The target is a lipocalin-like domain-containing protein from Flavobacteriaceae, and the binder is a 75-residue minibinder.

Target sequence: MKNVYLFTVLLGVLFFSCSNDDDNPSSINTCEALAEVIYEEDFNAISTANYEVTEIALNDECLEITIRSSGCEPESWEMNLYSVDAFYTVFPLQRVVKIELINEQLCQAVFQKTVSFNLTPFQVDGQNEIPLTIEGWDEQIIYAY

Starting binder sequence: MEELEQLLEILEQMIFYYFQLIRLLRELEQQAKQQGDQQAQQIVEQQIQQAKKEAQRVKREYRQVYREYNRAKRQ

The structures and binding outcomes described here all come from computer models, not from measurements, so experiments could tell a different story.

The first trial combined I10L, in the binder's first helix, with K52E, in its second. The pair is predicted to bind worse than the starting design, which therefore remained the parent. The model gave no dependable placement on the target either before or after, so no contact can explain the result. I10L swaps one greasy side chain for another of similar size, while K52E turns a positive charge into a negative one. The target's sequence is rich in aspartate and glutamate, so added negative charge may have been unwelcome, though that is only an inference.

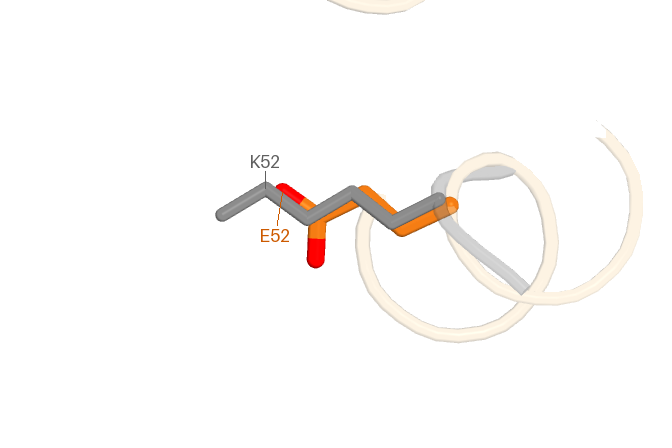
K52E in trial 1, with the old side chain in gray and the new one in orange, the old binder laid onto the new pose, and no target residue close enough to be drawn. Here and below, any dashes link polar atoms that lie close in one sampled model; the text counts only contacts that most of the models share.

The second trial made three mutations: E12M and F19W in the first helix, and Y62L in the second. Together they are predicted to diminish binding, and the parent stayed the same. E12M replaced a charge with a greasy side chain, F19W enlarged an aromatic one, and Y62L removed both a ring and a hydroxyl. Neither version settled into a reliable pose, so the contacts cannot say which of these changes mattered.

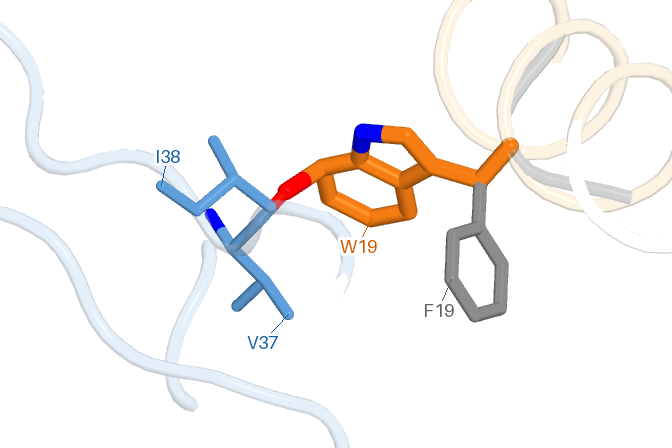
F19W in trial 2, shown with target residues V37 and I38, the old binder laid onto the new pose.

In the third trial, E5Q and R23A changed the first helix and R63M the second. The variant is predicted to bind worse than the parent, which was kept. All three mutations removed a charge, and two of those charges were positive. Losing arginines may cost something against such an acidic target, but with no trustworthy pose on either side, this remains a guess.

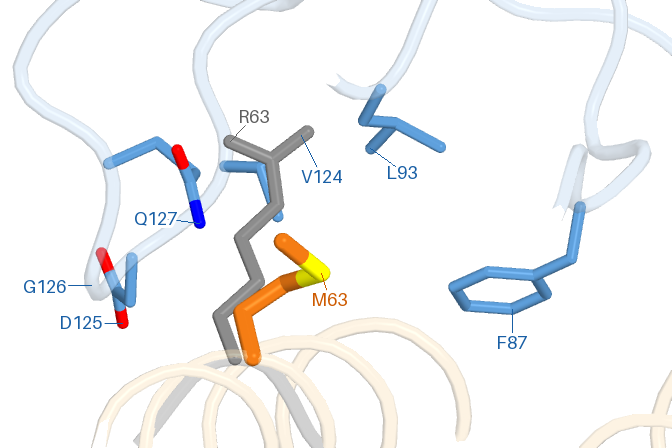
R63M in trial 3, shown with target residues F87, L93, V124, D125, G126 and Q127, the old binder laid onto the new pose.

The fourth trial brought together E5F and F16M in the first helix and R60Y in the second. It too is predicted to bind worse, so the starting design was still the parent. R60Y gave up a positive charge for an aromatic ring, F16M exchanged a ring for a flexible chain, and E5F put a bulky greasy group where a charge had been. The models again offered no firm contacts with which to separate the three effects.

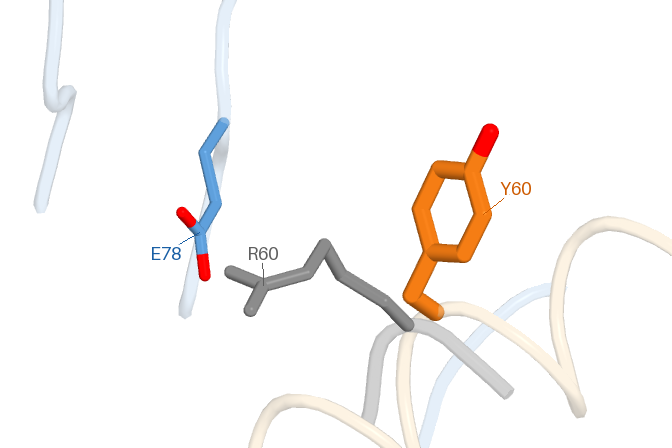
R60Y in trial 4, shown with target residue E78.

The fifth trial paired E9N, in the first helix, with Q56R, in the second. This combination is predicted to bind better than the starting design, and it became the new parent. It also came with a usable pose. In that pose N9 had no lasting contact with the target, while R56 lay at the edge of the target's E78 and I102, touching them only lightly. An arginine near a glutamate is a sensible pairing of opposite charges, which may have helped, but the two mutations were not tested apart.

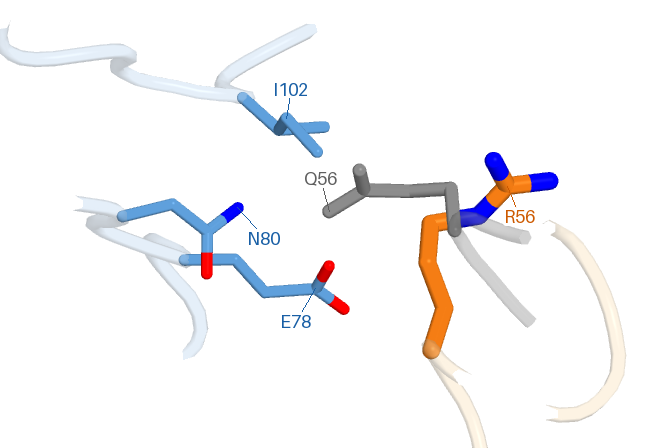
Q56R in trial 5, shown with target residues E78, N80 and I102.

The sixth trial combined Q30Y, near the end of the first helix, with R63L, in the second. The variant is predicted to bind far worse, and the parent was retained. In the parent, Q30 hydrogen-bonded to the target's Y39 and rested against it, while the side chain of R63 hydrogen-bonded to N80 and to the backbone of M79. The variant had no dependable pose. Leucine cannot form hydrogen bonds through its side chain, so R63L probably left polar partners unsatisfied, although Q30Y may have contributed as well.

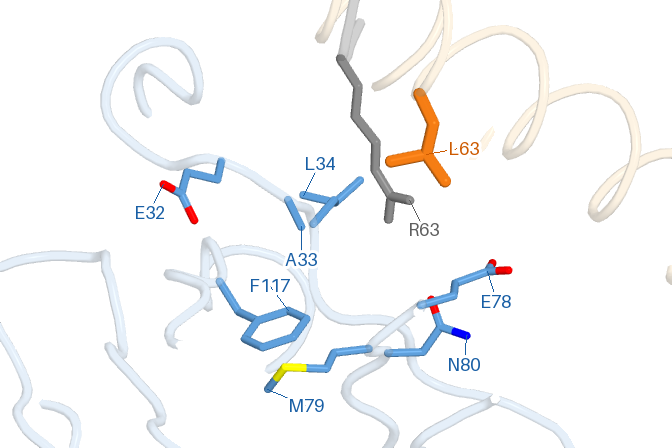
R63L in trial 6, shown with target residues E32, A33, L34, E78, M79, N80 and F117.

The seventh trial made four mutations: E12D, R23L and R26E in the first helix, and D37N in the loop between the helices. They are predicted to diminish binding, so the parent did not change. Before the change, R23 formed a salt bridge with the target's D85, and R26 formed salt bridges with E41 and D42 while lying against Y39. E12 made only slight contact with S27 and I28, and D37 had no steady partner. The reliable pose was lost. The likeliest reason is charge: R26E would set a negative side chain beside two acids, and R23L would remove the partner of a third.

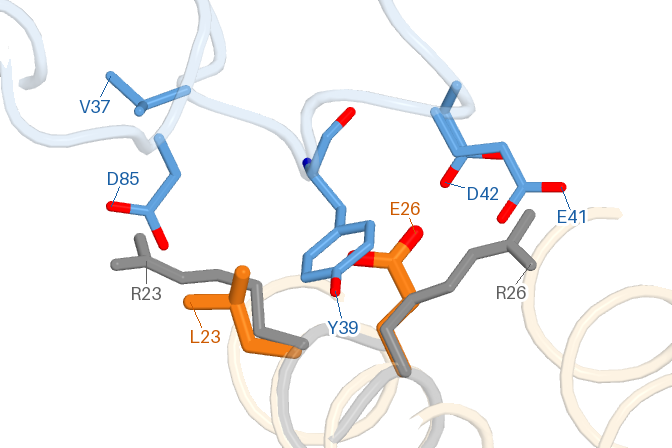
R26E and R23L in trial 7, shown with target residues V37, Y39, E41, D42 and D85, the variant laid onto the earlier design's pose.

The eighth trial introduced F19V, L28A and A32K in the first helix and R67K in the second. This set is predicted to bind far better than the parent, and all four mutations were carried forward. F19 had packed against the target's L34 and E36, whereas the smaller V19 kept only E36. Positions 28 and 32 had no steady contact before or after. R67 had lightly touched E32, and K67 instead formed a salt bridge with E75.

The binder also shifted on the target. I15 now packed on E36, R56 formed a salt bridge with E78, and the side chain of R23 hydrogen-bonded to the backbone of V37, while a salt bridge from K33 to E41 disappeared. A slimmer side chain at position 19 may have allowed a closer fit, but the trial does not isolate it.

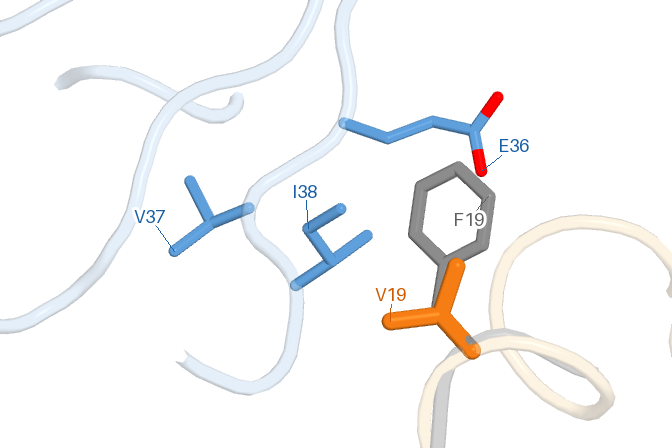
F19V in trial 8, shown with target residues E36, V37 and I38, the old binder laid onto the new pose.

The ninth trial tried N9E and L24F in the first helix with R60Q in the second. Predicted binding was essentially unchanged, and the parent stayed in place. Neither position 9 nor position 24 touched the target steadily in either version. R60 had packed on E78 and formed a salt bridge with it; Q60 still packed there but offered a hydrogen bond instead. Elsewhere, R56 lost its packing on I102, and Y66 lost a hydrogen bond to the backbone of T30. Glutamine's remaining polar contact may have softened the loss of charge, though the contacts do not fully account for so even a result.

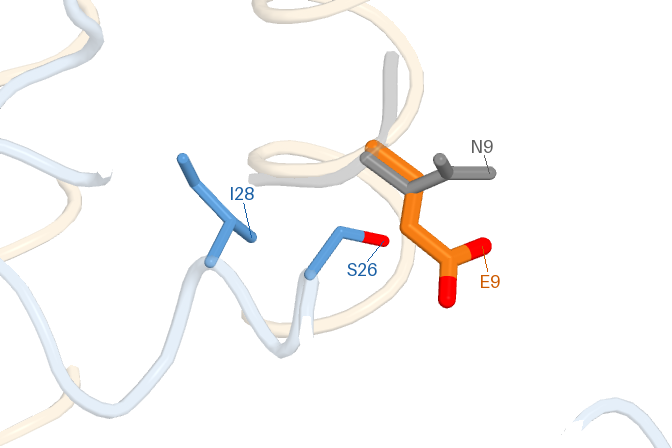
N9E in trial 9, shown with target residues S26 and I28.

The tenth trial combined E12A and F16Q in the first helix with A55K in the second. The variant is predicted to bind better, and it replaced the parent. E12 had packed on the target's L34, and A12 only grazed it. F16 had lacked a steady contact, whereas Q16 packed on L34. A55 had touched nothing consistently, while K55 formed a salt bridge with E36, and nearby K59 now packed on E36 too. The new opposite-charge pairing is a plausible source of the gain, but the three mutations came as a set.

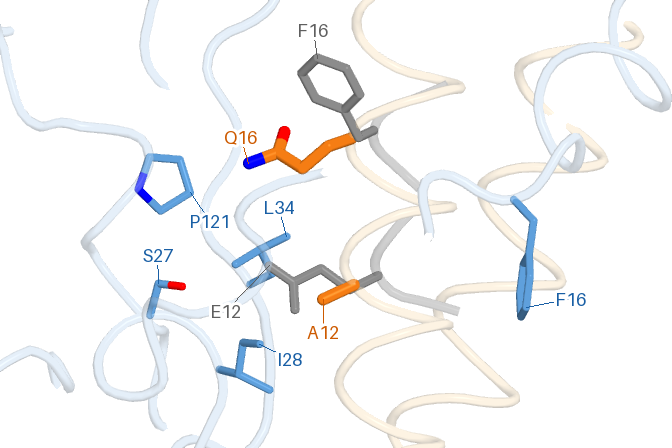
F16Q and E12A in trial 10, shown with target residues F16, S27, I28, L34 and P121.

The eleventh trial made L8Y, Y18F and R23P, all in the first helix. It is predicted to bind worse than the parent, which was kept. Y8 actually gained contacts, packing on the target's T30 and hydrogen-bonding to the backbone of C31. Y18 had only brushed L10, and F18 lost even that. At position 23, the arginine's hydrogen bond to the backbone of V37 gave way to proline packing on Y39. The pose moved, and the salt bridge from K67 to E75 was lost. Proline fits poorly within a helix, so R23P may have outweighed the contacts gained by L8Y.

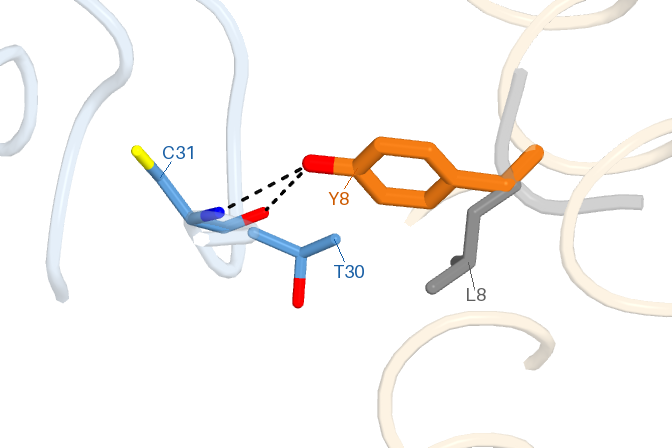
L8Y in trial 11, shown with target residues T30 and C31.

In the twelfth trial, I15L and L21F altered the first helix and K55L the second. Together they are predicted to bind far worse, and the parent remained. I15 had packed on both L34 and E36 of the target, but L15 kept only L34. K55 had formed a salt bridge with E36, which L55 merely grazed. L21 had made slight contact with V9, and F21 made none that lasted. K59 also lost its packing on E36 as the binder shifted. A greasy leucine cannot replace lysine's charge beside a glutamate, which is probably part of the loss.

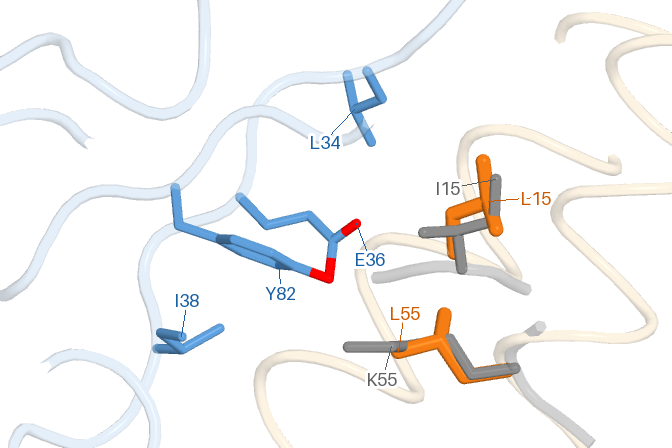
I15L and K55L in trial 12, shown with target residues L34, E36, I38 and Y82.

The thirteenth trial combined L8F and I15Y in the first helix with Q47V and K59E in the second. The result is predicted to bind far worse, so the parent was unchanged. In the parent, I15 packed on L34 and E36, Q47 packed on L6, and L8 had no steady contact. K59 did the most, with a salt bridge to E36 and hydrogen bonds to N80 and Y82. No reliable pose survived. K59E would place like charges together at E36, a likely contributor among the four mutations.

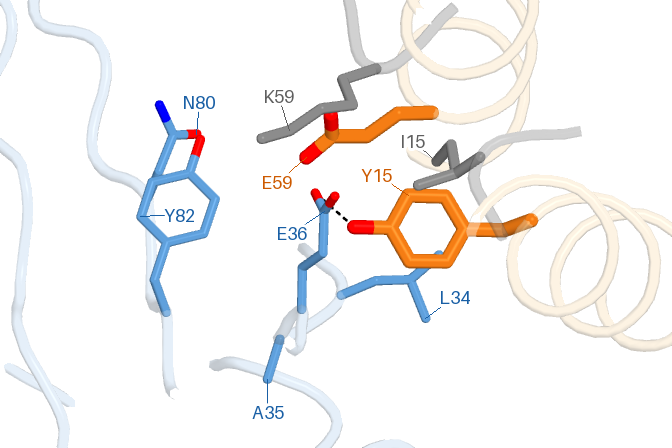
I15Y and K59E in trial 13, shown with target residues L34, A35, E36, N80 and Y82.

The fourteenth trial made R23V in the first helix, and A51E and K59L in the second. These mutations are predicted to diminish binding greatly, and the parent was not replaced. R23 had held the backbone of V37 through a side-chain hydrogen bond, and K59 had linked E36, N80 and Y82. A51 had no steady contact with the target. The variant lacked a dependable pose. Valine and leucine offer neither the charge nor the hydrogen bonds of the residues they replaced, which may explain much of the drop.

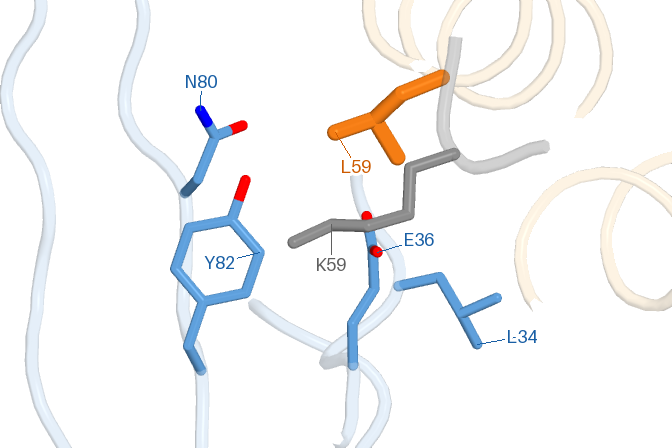
K59L in trial 14, shown with target residues L34, E36, N80 and Y82.

The fifteenth trial changed three first-helix positions, with Y17V, L25Y and R26D. The variant is predicted to bind worse, and the parent stayed. Y17 had packed on the target's V13, a contact V17 did not keep, while position 25 had no lasting contact in either version. R26 had packed on Y39 and formed a salt bridge with D42. D26 still packed on Y39 but now sat near E41, another negative charge. That repulsion probably hurt, alongside the loss of the tyrosine's contact.

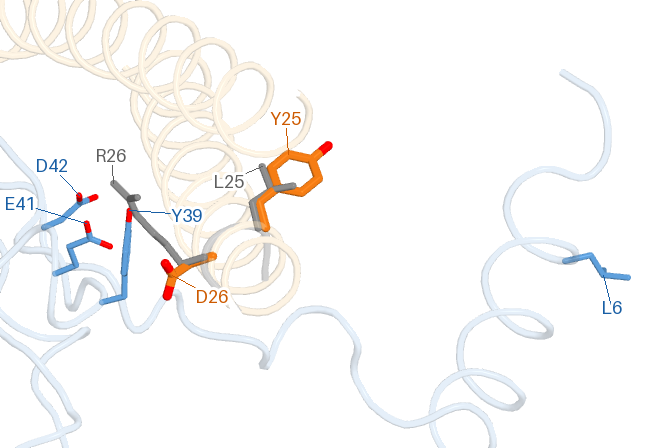
R26D and L25Y in trial 15, shown with target residues L6, Y39, E41 and D42.

The sixteenth trial joined V19F and L21M in the first helix with Y66S in the second. It is predicted to bind far worse than the parent, which was kept. F19 picked up packing on V37, I38 and D85 in place of V19's contact with E36, while M21 lost a slight contact with V9. Y66 had packed on T30, C31 and E32 and hydrogen-bonded to the backbone of T30. S66 kept only E32, packing on it and hydrogen-bonding to its backbone. The pose shifted, and both I15 and Q16 lost their packing on L34. Serine is much smaller than tyrosine, so it probably could not cover the same surface.

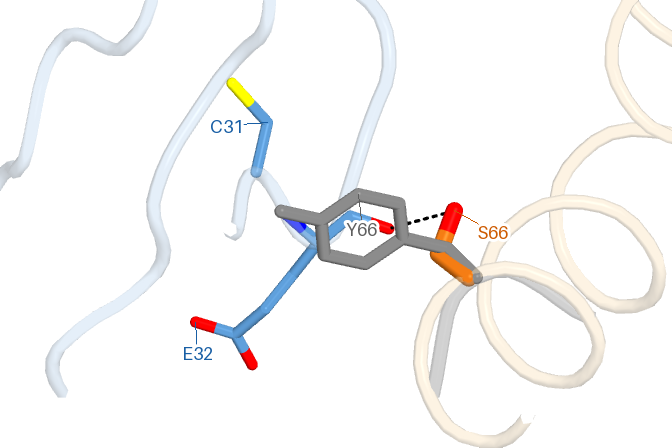
Y66S in trial 16, shown with target residues C31 and E32, the old binder laid onto the new pose.

The seventeenth trial placed M14W in the first helix and Q50R, R56F and Y66R in the second. This variant is predicted to bind far worse, leaving the parent in place. The binder adopted a different pose. R56 had formed a salt bridge with E78 and packed on I102, whereas F56 packed on I38, D42 and Y82. Y66's contacts with T30, C31 and E32 vanished when it became arginine. Q50 exchanged its packing on L6 for a light touch on Y39, and position 14 had no steady contact either way. Phenylalanine cannot pair with E78 as arginine does, one probable cost among several.

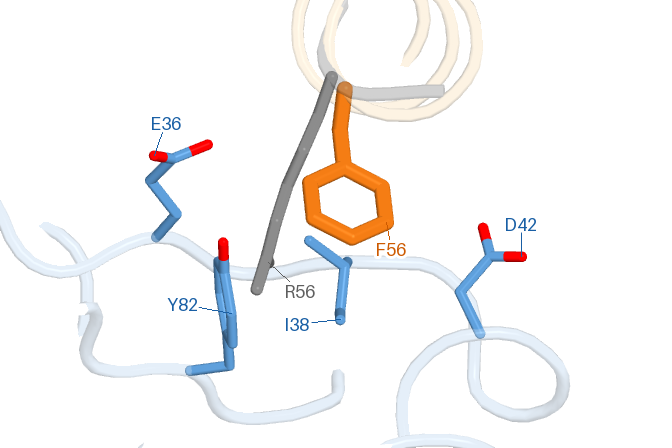
R56F in trial 17, shown with target residues E36, I38, D42 and Y82, the old binder laid onto the new pose.

The eighteenth trial combined A12Q and Q16F in the first helix with R56Q and R60Q in the second. It is predicted to bind worse, and the parent held its place. Q12 touched L34 and N118 lightly, much as A12 had touched L34. F16 lost the packing on L34 that Q16 had made. Both arginines had formed salt bridges with E78; Q56 kept a hydrogen bond there but lost its packing on I102, and Q60 had no steady contact. The salt bridge from K67 to E75 also disappeared. Removing two positive charges beside one glutamate is a reasonable explanation, though not an isolated one.

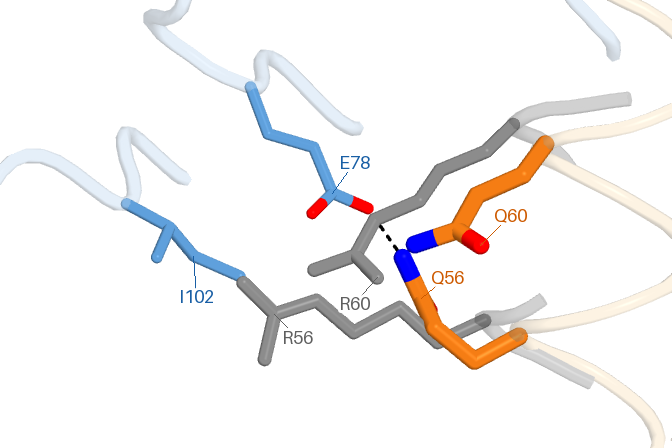
R56Q and R60Q in trial 18, shown with target residues E78 and I102.

The best design overall was therefore the one from the tenth trial, predicted to bind far better than the start. It carries E9N, E12A, F16Q, F19V, L28A, A32K, A55K, Q56R and R67K, and its modelled interface is confident.

Final binder sequence: MEELEQLLNILAQMIQYYVQLIRLLREAEQQKKQQGDQQAQQIVEQQIQQAKKEKRRVKREYRQVYKEYNRAKRQ

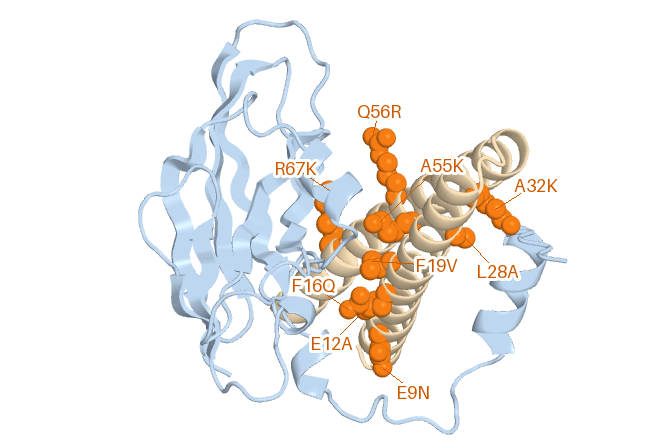
The whole final complex, with the target in pale blue, the binder in pale orange, and the side chains that differ from the start as orange spheres.

What the predictions favor against this target is, above all, a binder with positive charge facing its acidic patches. On the second helix, K52 pairs with D42, K55 and K59 with E36, R56 and R60 with E78, and K67 with E75. Keep lysine or arginine at these positions. Every trial that put an acidic or greasy side chain at 52, 55 or 59 fared worse, as did both that took the arginine from 56. Position 60 is less certain: R60Q appeared once in a variant that held level and once in one that fell behind.

Other positions need side chains that can hydrogen-bond. R63 reaches N80 and the backbone of M79, and both greasy replacements came with worse predictions. R23 reaches the backbone of V37, and alanine, leucine, proline and valine all appeared in losing sets. R26 suits Y39 and D42, whereas aspartate or glutamate there brings negative charge toward the target's own acids.

The remaining contacts depend on size and shape. Isoleucine at 15 packs on L34 and E36, and neither leucine nor tyrosine served as well in the sets tried. At 19, valine looks preferable to a bulky aromatic, and at 16, glutamine to phenylalanine. At 66, tyrosine covers T30, C31 and E32, a role that neither serine nor arginine filled.

Avoid negative charge near E36, E41 and D42, and do not trade a charged or hydrogen-bonding side chain for a greasy one where it already has a partner. New contacts alone are a poor guide, since L8Y and V19F both gained some within variants predicted to be worse. Because the mutations were always tested in groups, each of these preferences is a well-supported suspicion at best, and testing them one at a time would be the natural way to sharpen them.